Client: The target is a phage tail tube protein: MPAPTGAYVLRNAVVTIDSVEYANQLNKARLVPDTPIQTFRTLVPDGVVQDVDSTVWTFEISGLQINEANGLAAALREAAGTELEVTLQPKAGTGQATATFTILALDTEFGGDQGAFMTTELSLPVVGGVTFGTSA

The starting minibinder is: SPAAAEENAMFRYHMTMLFRNVRALRRKGRLSVKYLKLILDFYLRMMRKEGLSLEKQQAAVDSVARKMEAVKNGEDPDADDAAFLAAHQ

Modelled complex:
């Protein structure tokens, strides 16, 4: 069953991006591992080689409030082109699983094209790897 | 065909966002070959997830490769953006 509107956000999680807490804007925050890119080496220019031995991560987030004036989309747009530190703790409290990683902030479309590619969901590239740990 | 037109629209959207982010990095003084590679890899994954053809993926690679050369040579990496999008309508 879907949660009521007031419960549409991550109430018992920590999602910190550039030292700012965003869990209250989000109903999804997850790291998605991707398989190494195979057989596309001929599609990549000389000197650009995909490291096939490393997990490539994408940070996926969504929420009803991310497009508000002071929401996450605006923050990412302002920070576009910078690396931001992220802490993801799906369940708040001490002794809980954490993931710490860096994303490249990307600009998102403002205003949107009605019915085309507008989304309440953002995907951002993770720079390097993910450090898993336990909250203090 | 409708399928080809839909693919072109999805491709143009992704490339528009790619170009916009390259310009944002450039405006902040952070554009580099490293970040061009990161952005290319990211958008290739998005295109693959949406089932875009290898032909479109190669076009994206070729576009970003030209930007990498422009950065290396101190030239304008954004010079071809409008023509690129027009060619894929």
């Amino acid at each position: 069953m879907p949660a009521p509107t007031g419960a549409y956000v991550l109430r018992n999680a920590v999602v910190t991006i550039d030292s700012v807490e965003y869990a209250n804007q989000l109903n999804k925050a997850r790291l998605v591992p991707d398989t190494p890119i195979q057989t596309f080496r001929t599609l990549v220019p000389d000197g650009v080689v995909q490291d096939v031995d490393s997990t490539v991560w994408t940070f996926e987030i969504s929420g009803l409030q991310i497009n508000e004036a002071n929401g996450l989309a605006a923050a990412l747009r302002e920070a576009a082109g910078t690396e931001l530190e992220v802490t993801l703790q799906p369940k708040a409290g001490t002794g809980q699983a954490t993931a710490t990683f860096t994303i490249l902030a990307l600009d998102t479309e403002f205003g949107g094209d009605q019915g085309a590619f507008m989304t309440t969901e953002l995907s951002l590239p993770v720079v390097g790897g993910v450090t898993f740990g336990t909250s203090a | 065909s409708p399928a080809a037109a839909e693919e072109n629209a999805m491709f143009r959207y992704h490339m528009t966002m790619l170009f916009r982010n390259v310009r944002a990095l450039r405006r902040k003084g952070r554009l580099s070959v490293k970040y061009l590679k990161l952005i290319l890899d990211f958008y290739l994954r998005m295109m693959r997830k949406e089932g875009l053809s290898l032909e479109k993926q190669q076009a994206a690679v070729d576009s970003v490769a030209r930007k990498m050369e422009a950065v290396k040579n101190g030239e304008d990496p954004d010079a071809d953006d409008a023509a690129f999008l027009a060619a894929h309508q």

All structures and binding outcomes here come from computation, not measurement.

For the first trial, I'm deciding whether to order the variant with tyrosine in place of the binder's Arg30. Does it bind better or worse than the starting design?

Consultant: Worse; predicted binding drops. Arg30 sits in a binder loop and only grazes the target's Gly81, Thr82 and Glu83. With tyrosine, the complex has no reliable modelled arrangement, so there are no new contacts to interpret. A rigid ring may suit this spot less well than a flexible, positive side chain near a glutamate. The starting design remains the current lead.

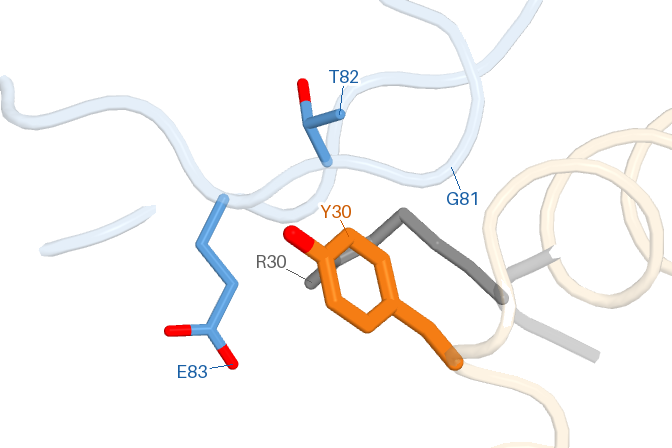
Tyrosine (orange) in place of the binder's Arg30 (gray), with the target's Gly81, Thr82 and Glu83 in blue. In every panel, a dashed line is a polar contact in that particular model; some don't hold up in repeat predictions, and the text doesn't count them.

Client: Is binding worse or better with phenylalanine in place of the binder's Ala9?

Consultant: Neither; predicted binding is unchanged. Neither residue makes a lasting target contact from this spot in the first helix. The binder's Arg20 stops packing against the target's Asp107, at no apparent cost.

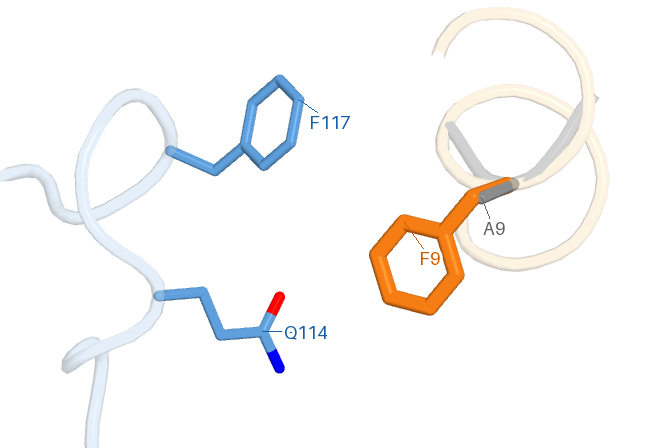
Phenylalanine in place of the binder's Ala9, with the old binder overlaid on the new pose and the target's Gln114 and Phe117 shown.

Client: True or false: tryptophan in place of the binder's Leu38 strengthens binding.

Consultant: False; computed binding gets far weaker. Leu38, in the second helix, rests against the target's hydrophobic Leu104 and Pro125. The tryptophan variant cannot be placed on the target with confidence. Its double ring is plausibly too bulky for this patch.

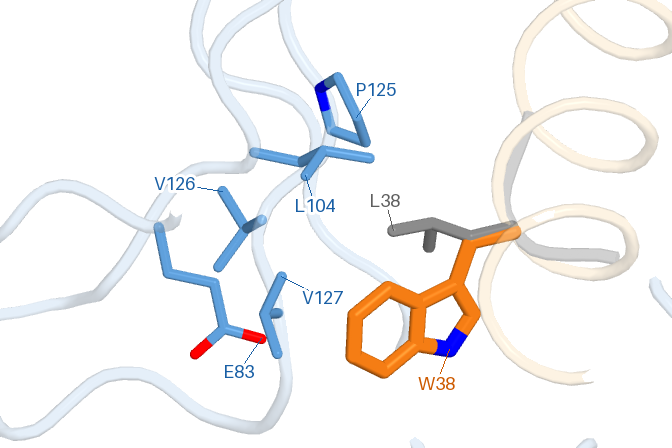
Tryptophan in place of the binder's Leu38, with the target's Glu83, Leu104, Pro125, Val126 and Val127.

Client: Does glutamate in place of the binder's Ala9 leave affinity intact?

Consultant: Yes, predicted affinity is intact. Like alanine, glutamate forms no persistent contact with the target, so its charge seems to have nothing to act on. Alanine stays.

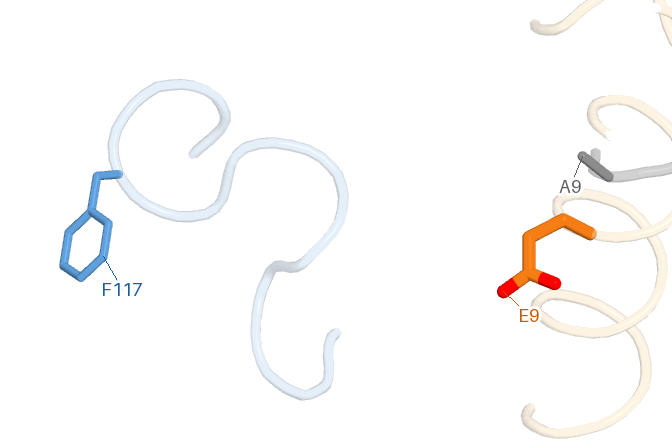
Glutamate in place of the binder's Ala9, with the target's Phe117.

Client: Could you help me understand how methionine in place of the binder's Leu38 affects recognition of the target?

Consultant: Modelled recognition looks essentially the same. Methionine keeps the contact with the target's Pro125 and trades Leu104 for Val127. One hydrophobic contact may compensate for the other, and the edit is not carried forward.

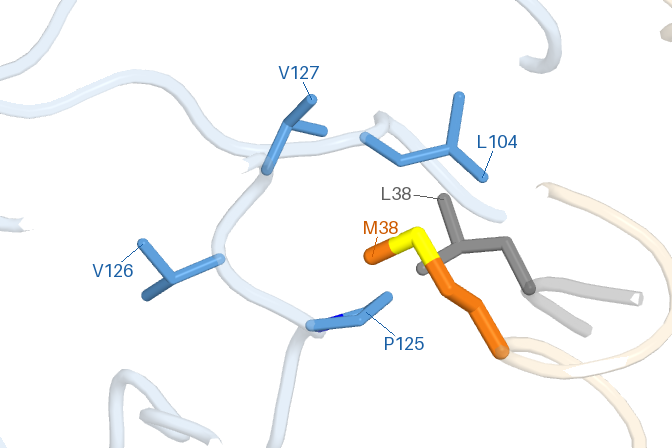
Methionine in place of the binder's Leu38, with the target's Leu104, Pro125, Val126 and Val127.

Client: Would you expect glutamine in place of the binder's Met46 to help it engage the target?

Consultant: Yes, it is predicted to help. Methionine, in the second helix, lies against the target's Ser123, whereas glutamine hardly reaches it. Meanwhile, the binder's Leu44 gains packing with the target's Phe40, and the binder's Arg45 with the target's Ile37. My inference is that easing the contact with a small, polar serine lets the helix settle better elsewhere. This variant becomes the current lead.

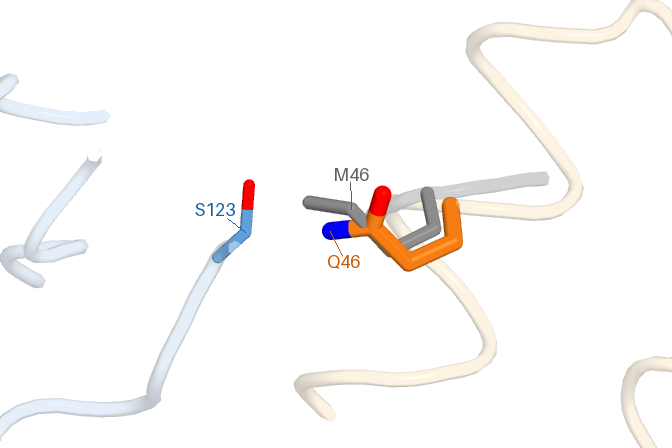
Glutamine in place of the binder's Met46, with the target's Ser123.

Client: With Gln46 now in the binder, I'm considering ordering methionine in place of its Leu38. Is that better or worse than the current lead?

Consultant: Worse; predicted binding drops. This time methionine touches the target's Leu104 and Val127 but gives up Pro125. The binder's Lys28 also loses a hydrogen bond to the backbone of the target's Ala80, and the binder's Ile39 comes away from Leu104. An edit tolerated in one sequence can be costly in a close relative.

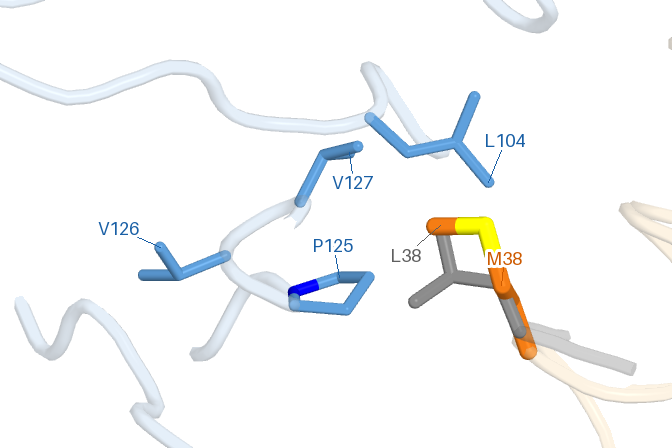
Methionine in place of Leu38 in the Gln46 binder, with the target's Leu104, Pro125, Val126 and Val127.

Client: Is binding worse or better with arginine in place of the binder's Asp41?

Consultant: Neither; computed binding is about the same. Aspartate, in the second helix, leans on the target's Phe40. Arginine instead hydrogen-bonds to the target's Val52 backbone and to Ser54, and packs against Val52 and Val56. New salt bridges join the binder's Arg45 and Arg48 to the target's Glu60 and Asp34, respectively.

However, the binder's Leu44, Arg45 and Val61 lose their packing with the target's Phe40, Ile37 and Leu43. The polar gains seem to be offset by hydrophobic losses, and Asp41 stays.

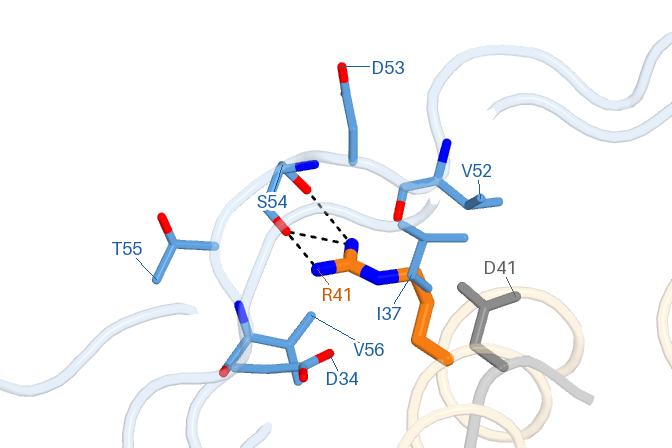
Arginine in place of the binder's Asp41, with target residues including Asp34, Ile37, Val52, Ser54 and Val56.

Client: True or false: leucine in place of the binder's Ile39 strengthens binding.

Consultant: True, predicted binding improves. Isoleucine sits against the target's Leu104, while leucine only brushes Leu104 and Leu106, so the contacts don't explain the gain. Leucine branches farther from the backbone and generally suits helices better, which might help the second helix. The current lead now carries both Leu39 and Gln46.

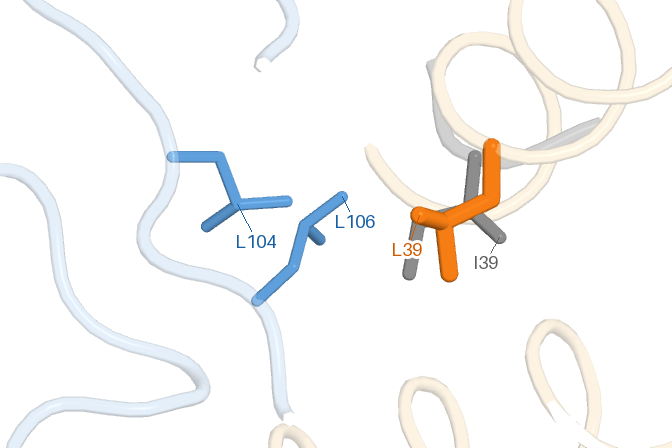
Leucine in place of the binder's Ile39, with the target's Leu104 and Leu106.

Client: Does arginine in place of the binder's Tyr43 leave affinity intact?

Consultant: No, predicted affinity drops sharply. This second-helix tyrosine only skims the target's Leu106, and arginine makes no stable target contact. Although the binder's Leu39 gains packing with Leu106, its Arg30, Leu38 and Leu40 lose theirs with the target's Thr82, Leu104 and Phe40. Such scattered losses suggest that the ring supports the binder's shape in a way a charged chain cannot.

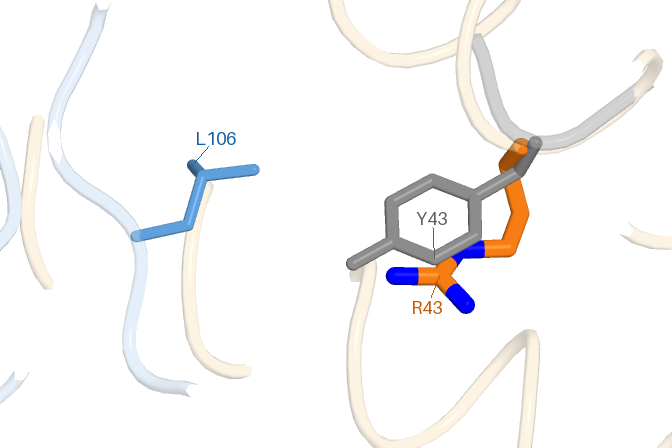
Arginine in place of the binder's Tyr43, with the target's Leu106.

Client: I wonder what valine in place of the binder's Leu25 does to recognition.

Consultant: Recognition looks essentially the same in the predictions. Both residues meet the target's Gly81 from the first helix, and valine also reaches Leu104. The binder's Lys34 gains a salt bridge with the target's Glu83, while the binder's Arg20 exchanges its salt bridge with the target's Asp107 for packing. These shifts may cancel out, and Leu25 is kept.

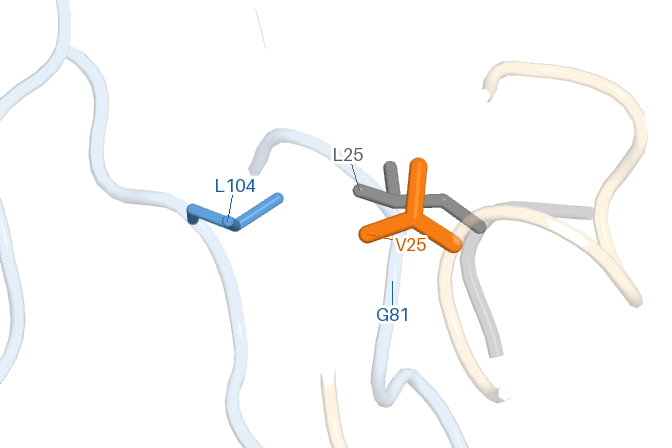
Valine in place of the binder's Leu25, with the target's Gly81 and Leu104.

Client: Would you expect alanine in place of the binder's Leu38 to help engagement?

Consultant: No, it is expected to hinder engagement greatly. Leucine covers the target's Leu104 and Pro125, but alanine's methyl group scarcely reaches Pro125, probably leaving the patch underfilled. The binder's Leu40 also loses the target's Phe40, and the binder's Arg45 loses its salt bridge to the target's Asp34 and its hydrogen bond to the Thr35 backbone. Contacts gained by the binder's Lys28, Lys34 and Tyr35 apparently don't compensate.

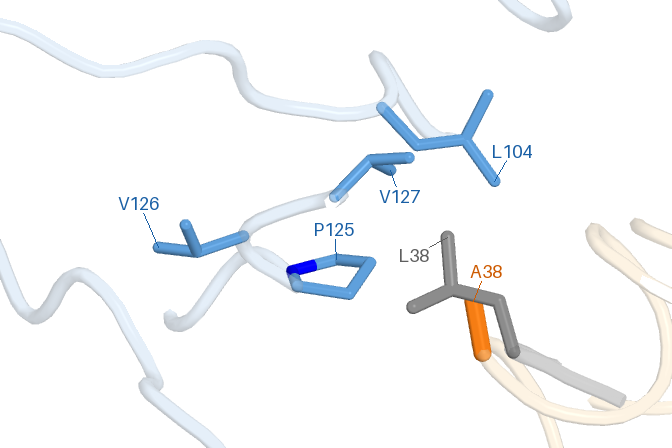
Alanine in place of the binder's Leu38, with the target's Leu104, Pro125, Val126 and Val127.

Client: I might order serine in place of the binder's Thr16. Does that bind better or worse than the current lead?

Consultant: Neither, it's predicted to be about the same. Neither side chain keeps in touch with the target from this first-helix position, so threonine's extra methyl group appears dispensable. The current lead is unchanged.

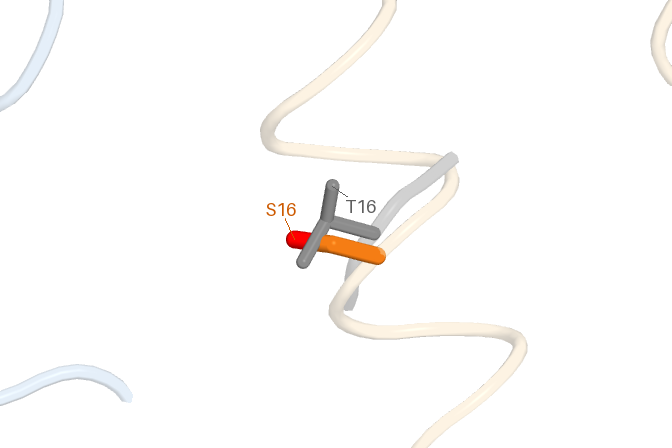
Serine in place of the binder's Thr16, with no target residue near enough to be drawn.

Client: Is binding worse or better with phenylalanine in place of the binder's Leu38?

Consultant: Neither; modelled binding holds steady. Phenylalanine keeps the target's Leu104 and Pro125 and extends to Val126 and Val127, while the binder's Tyr35 loses its packing with the target's Glu83. A single ring seems to fit where tryptophan's double ring may not, but the broader contact brings no net gain. Leucine stays.

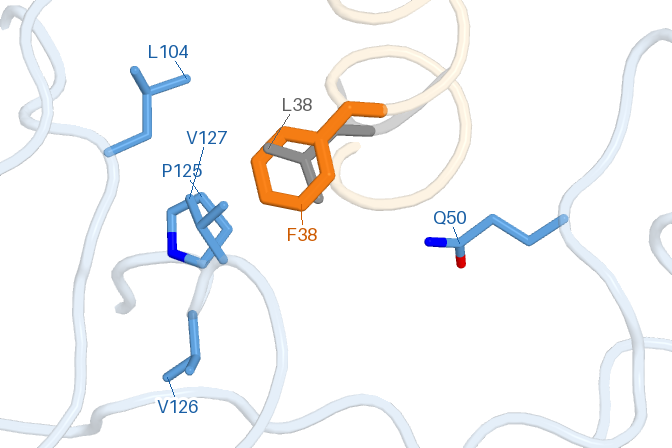
Phenylalanine in place of the binder's Leu38, with the target's Gln50, Leu104, Pro125, Val126 and Val127.

Client: True or false: leucine in place of the binder's Asn21 strengthens binding.

Consultant: False; predicted binding gets much weaker. Asn21, in the first helix, lies against the target's Leu106 and Asp107 and hydrogen-bonds to the Asp107 backbone. Leucine packs with the target's Leu104 and Leu106, but its side chain cannot make that bond.

The binder's Met17 also loses the target's Thr108, and the binder's Leu38 leaves the target's Leu104 and Pro125 for Val127. I infer that the hydrogen bond helps align both helices on the target.

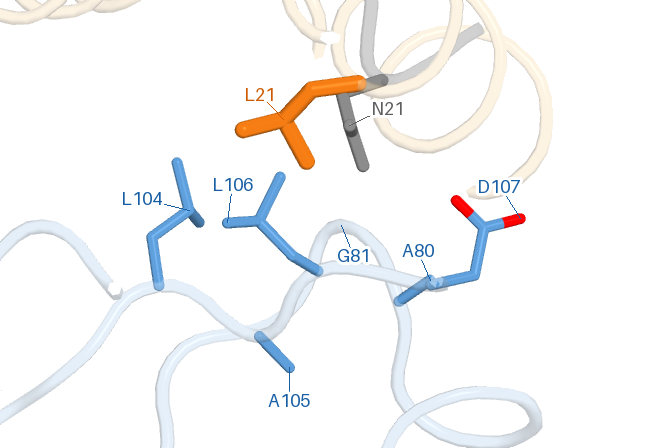
Leucine in place of the binder's Asn21, with target residues including Leu104, Leu106 and Asp107.

Client: Does tryptophan in place of the binder's Gln58 leave affinity intact?

Consultant: Yes, computed affinity is intact. Both residues rest on the target's Leu43 from the third helix. Tryptophan adds a hydrogen bond to that residue's backbone, but the binder's Val61 loses its own contact with Leu43. It looks like an even exchange, and the edit is not kept.

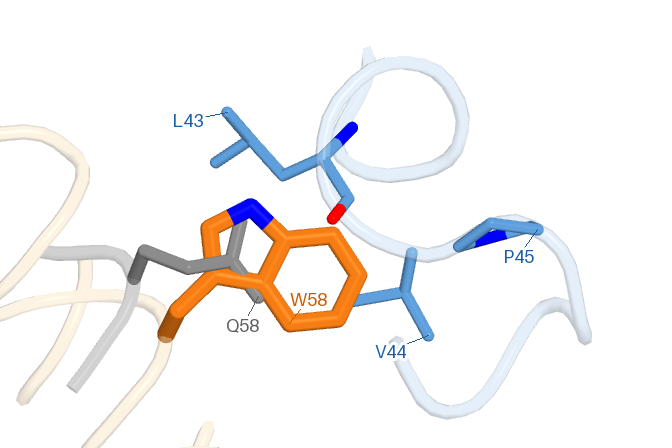
Tryptophan in place of the binder's Gln58, with the target's Leu43, Val44 and Pro45.

Client: Which design comes out best overall?

Consultant: The binder with glutamine in place of Met46 and leucine in place of Ile39, which is predicted to bind far better than the start. Its sequence is: SPAAAEENAMFRYHMTMLFRNVRALRRKGRLSVKYLKLLLDFYLRQMRKEGLSLEKQQAAVDSVARKMEAVKNGEDPDADDAAFLAAHQ

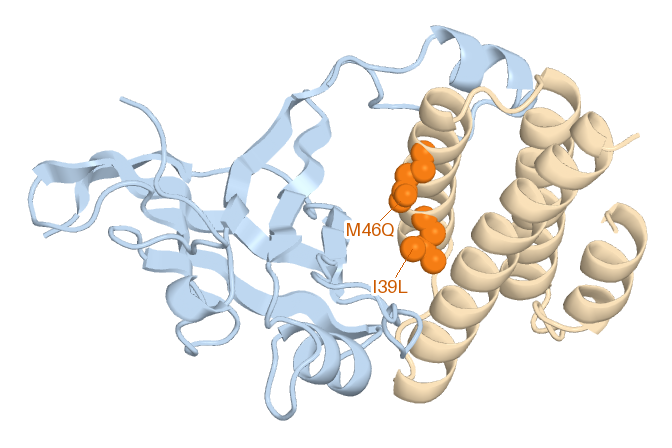
The whole final complex, with the target pale blue, the binder pale orange and the binder's Leu39 and Gln46 as orange spheres.

Client: What does this target want from a binder?

Consultant: The predictions favor a hydrophobic center, with the binder's Tyr35, Leu38 and Phe42 covering the target's Leu104, Leu106 and Pro125. Binder position 38 does best with leucine or phenylalanine, while methionine depends on the surrounding sequence. A second hydrophobic area puts the binder's Leu40 and Leu44 on the target's Phe40, and the binder's Val61 on the target's Leu43 and Val44.

Polar contacts surround these. The predictions favor asparagine at binder position 21, bonded to the target's Asp107 backbone. The binder's Arg20, Arg45 and Lys49 pair with the target's acidic Asp107, Asp34 and Glu60, though no trial edits those positions. In the final model, the binder's Lys28 and Arg30 hydrogen-bond to the backbone of the target's Ala80 and Gly81.

Binder positions with little direct contact matter too: the predictions prefer leucine at 39, tyrosine at 43 and glutamine at 46. They argue against alanine or tryptophan at 38, leucine at 21, tyrosine at 30 and arginine at 43, and they show no benefit at 41 or 58 from new contacts that displace existing ones.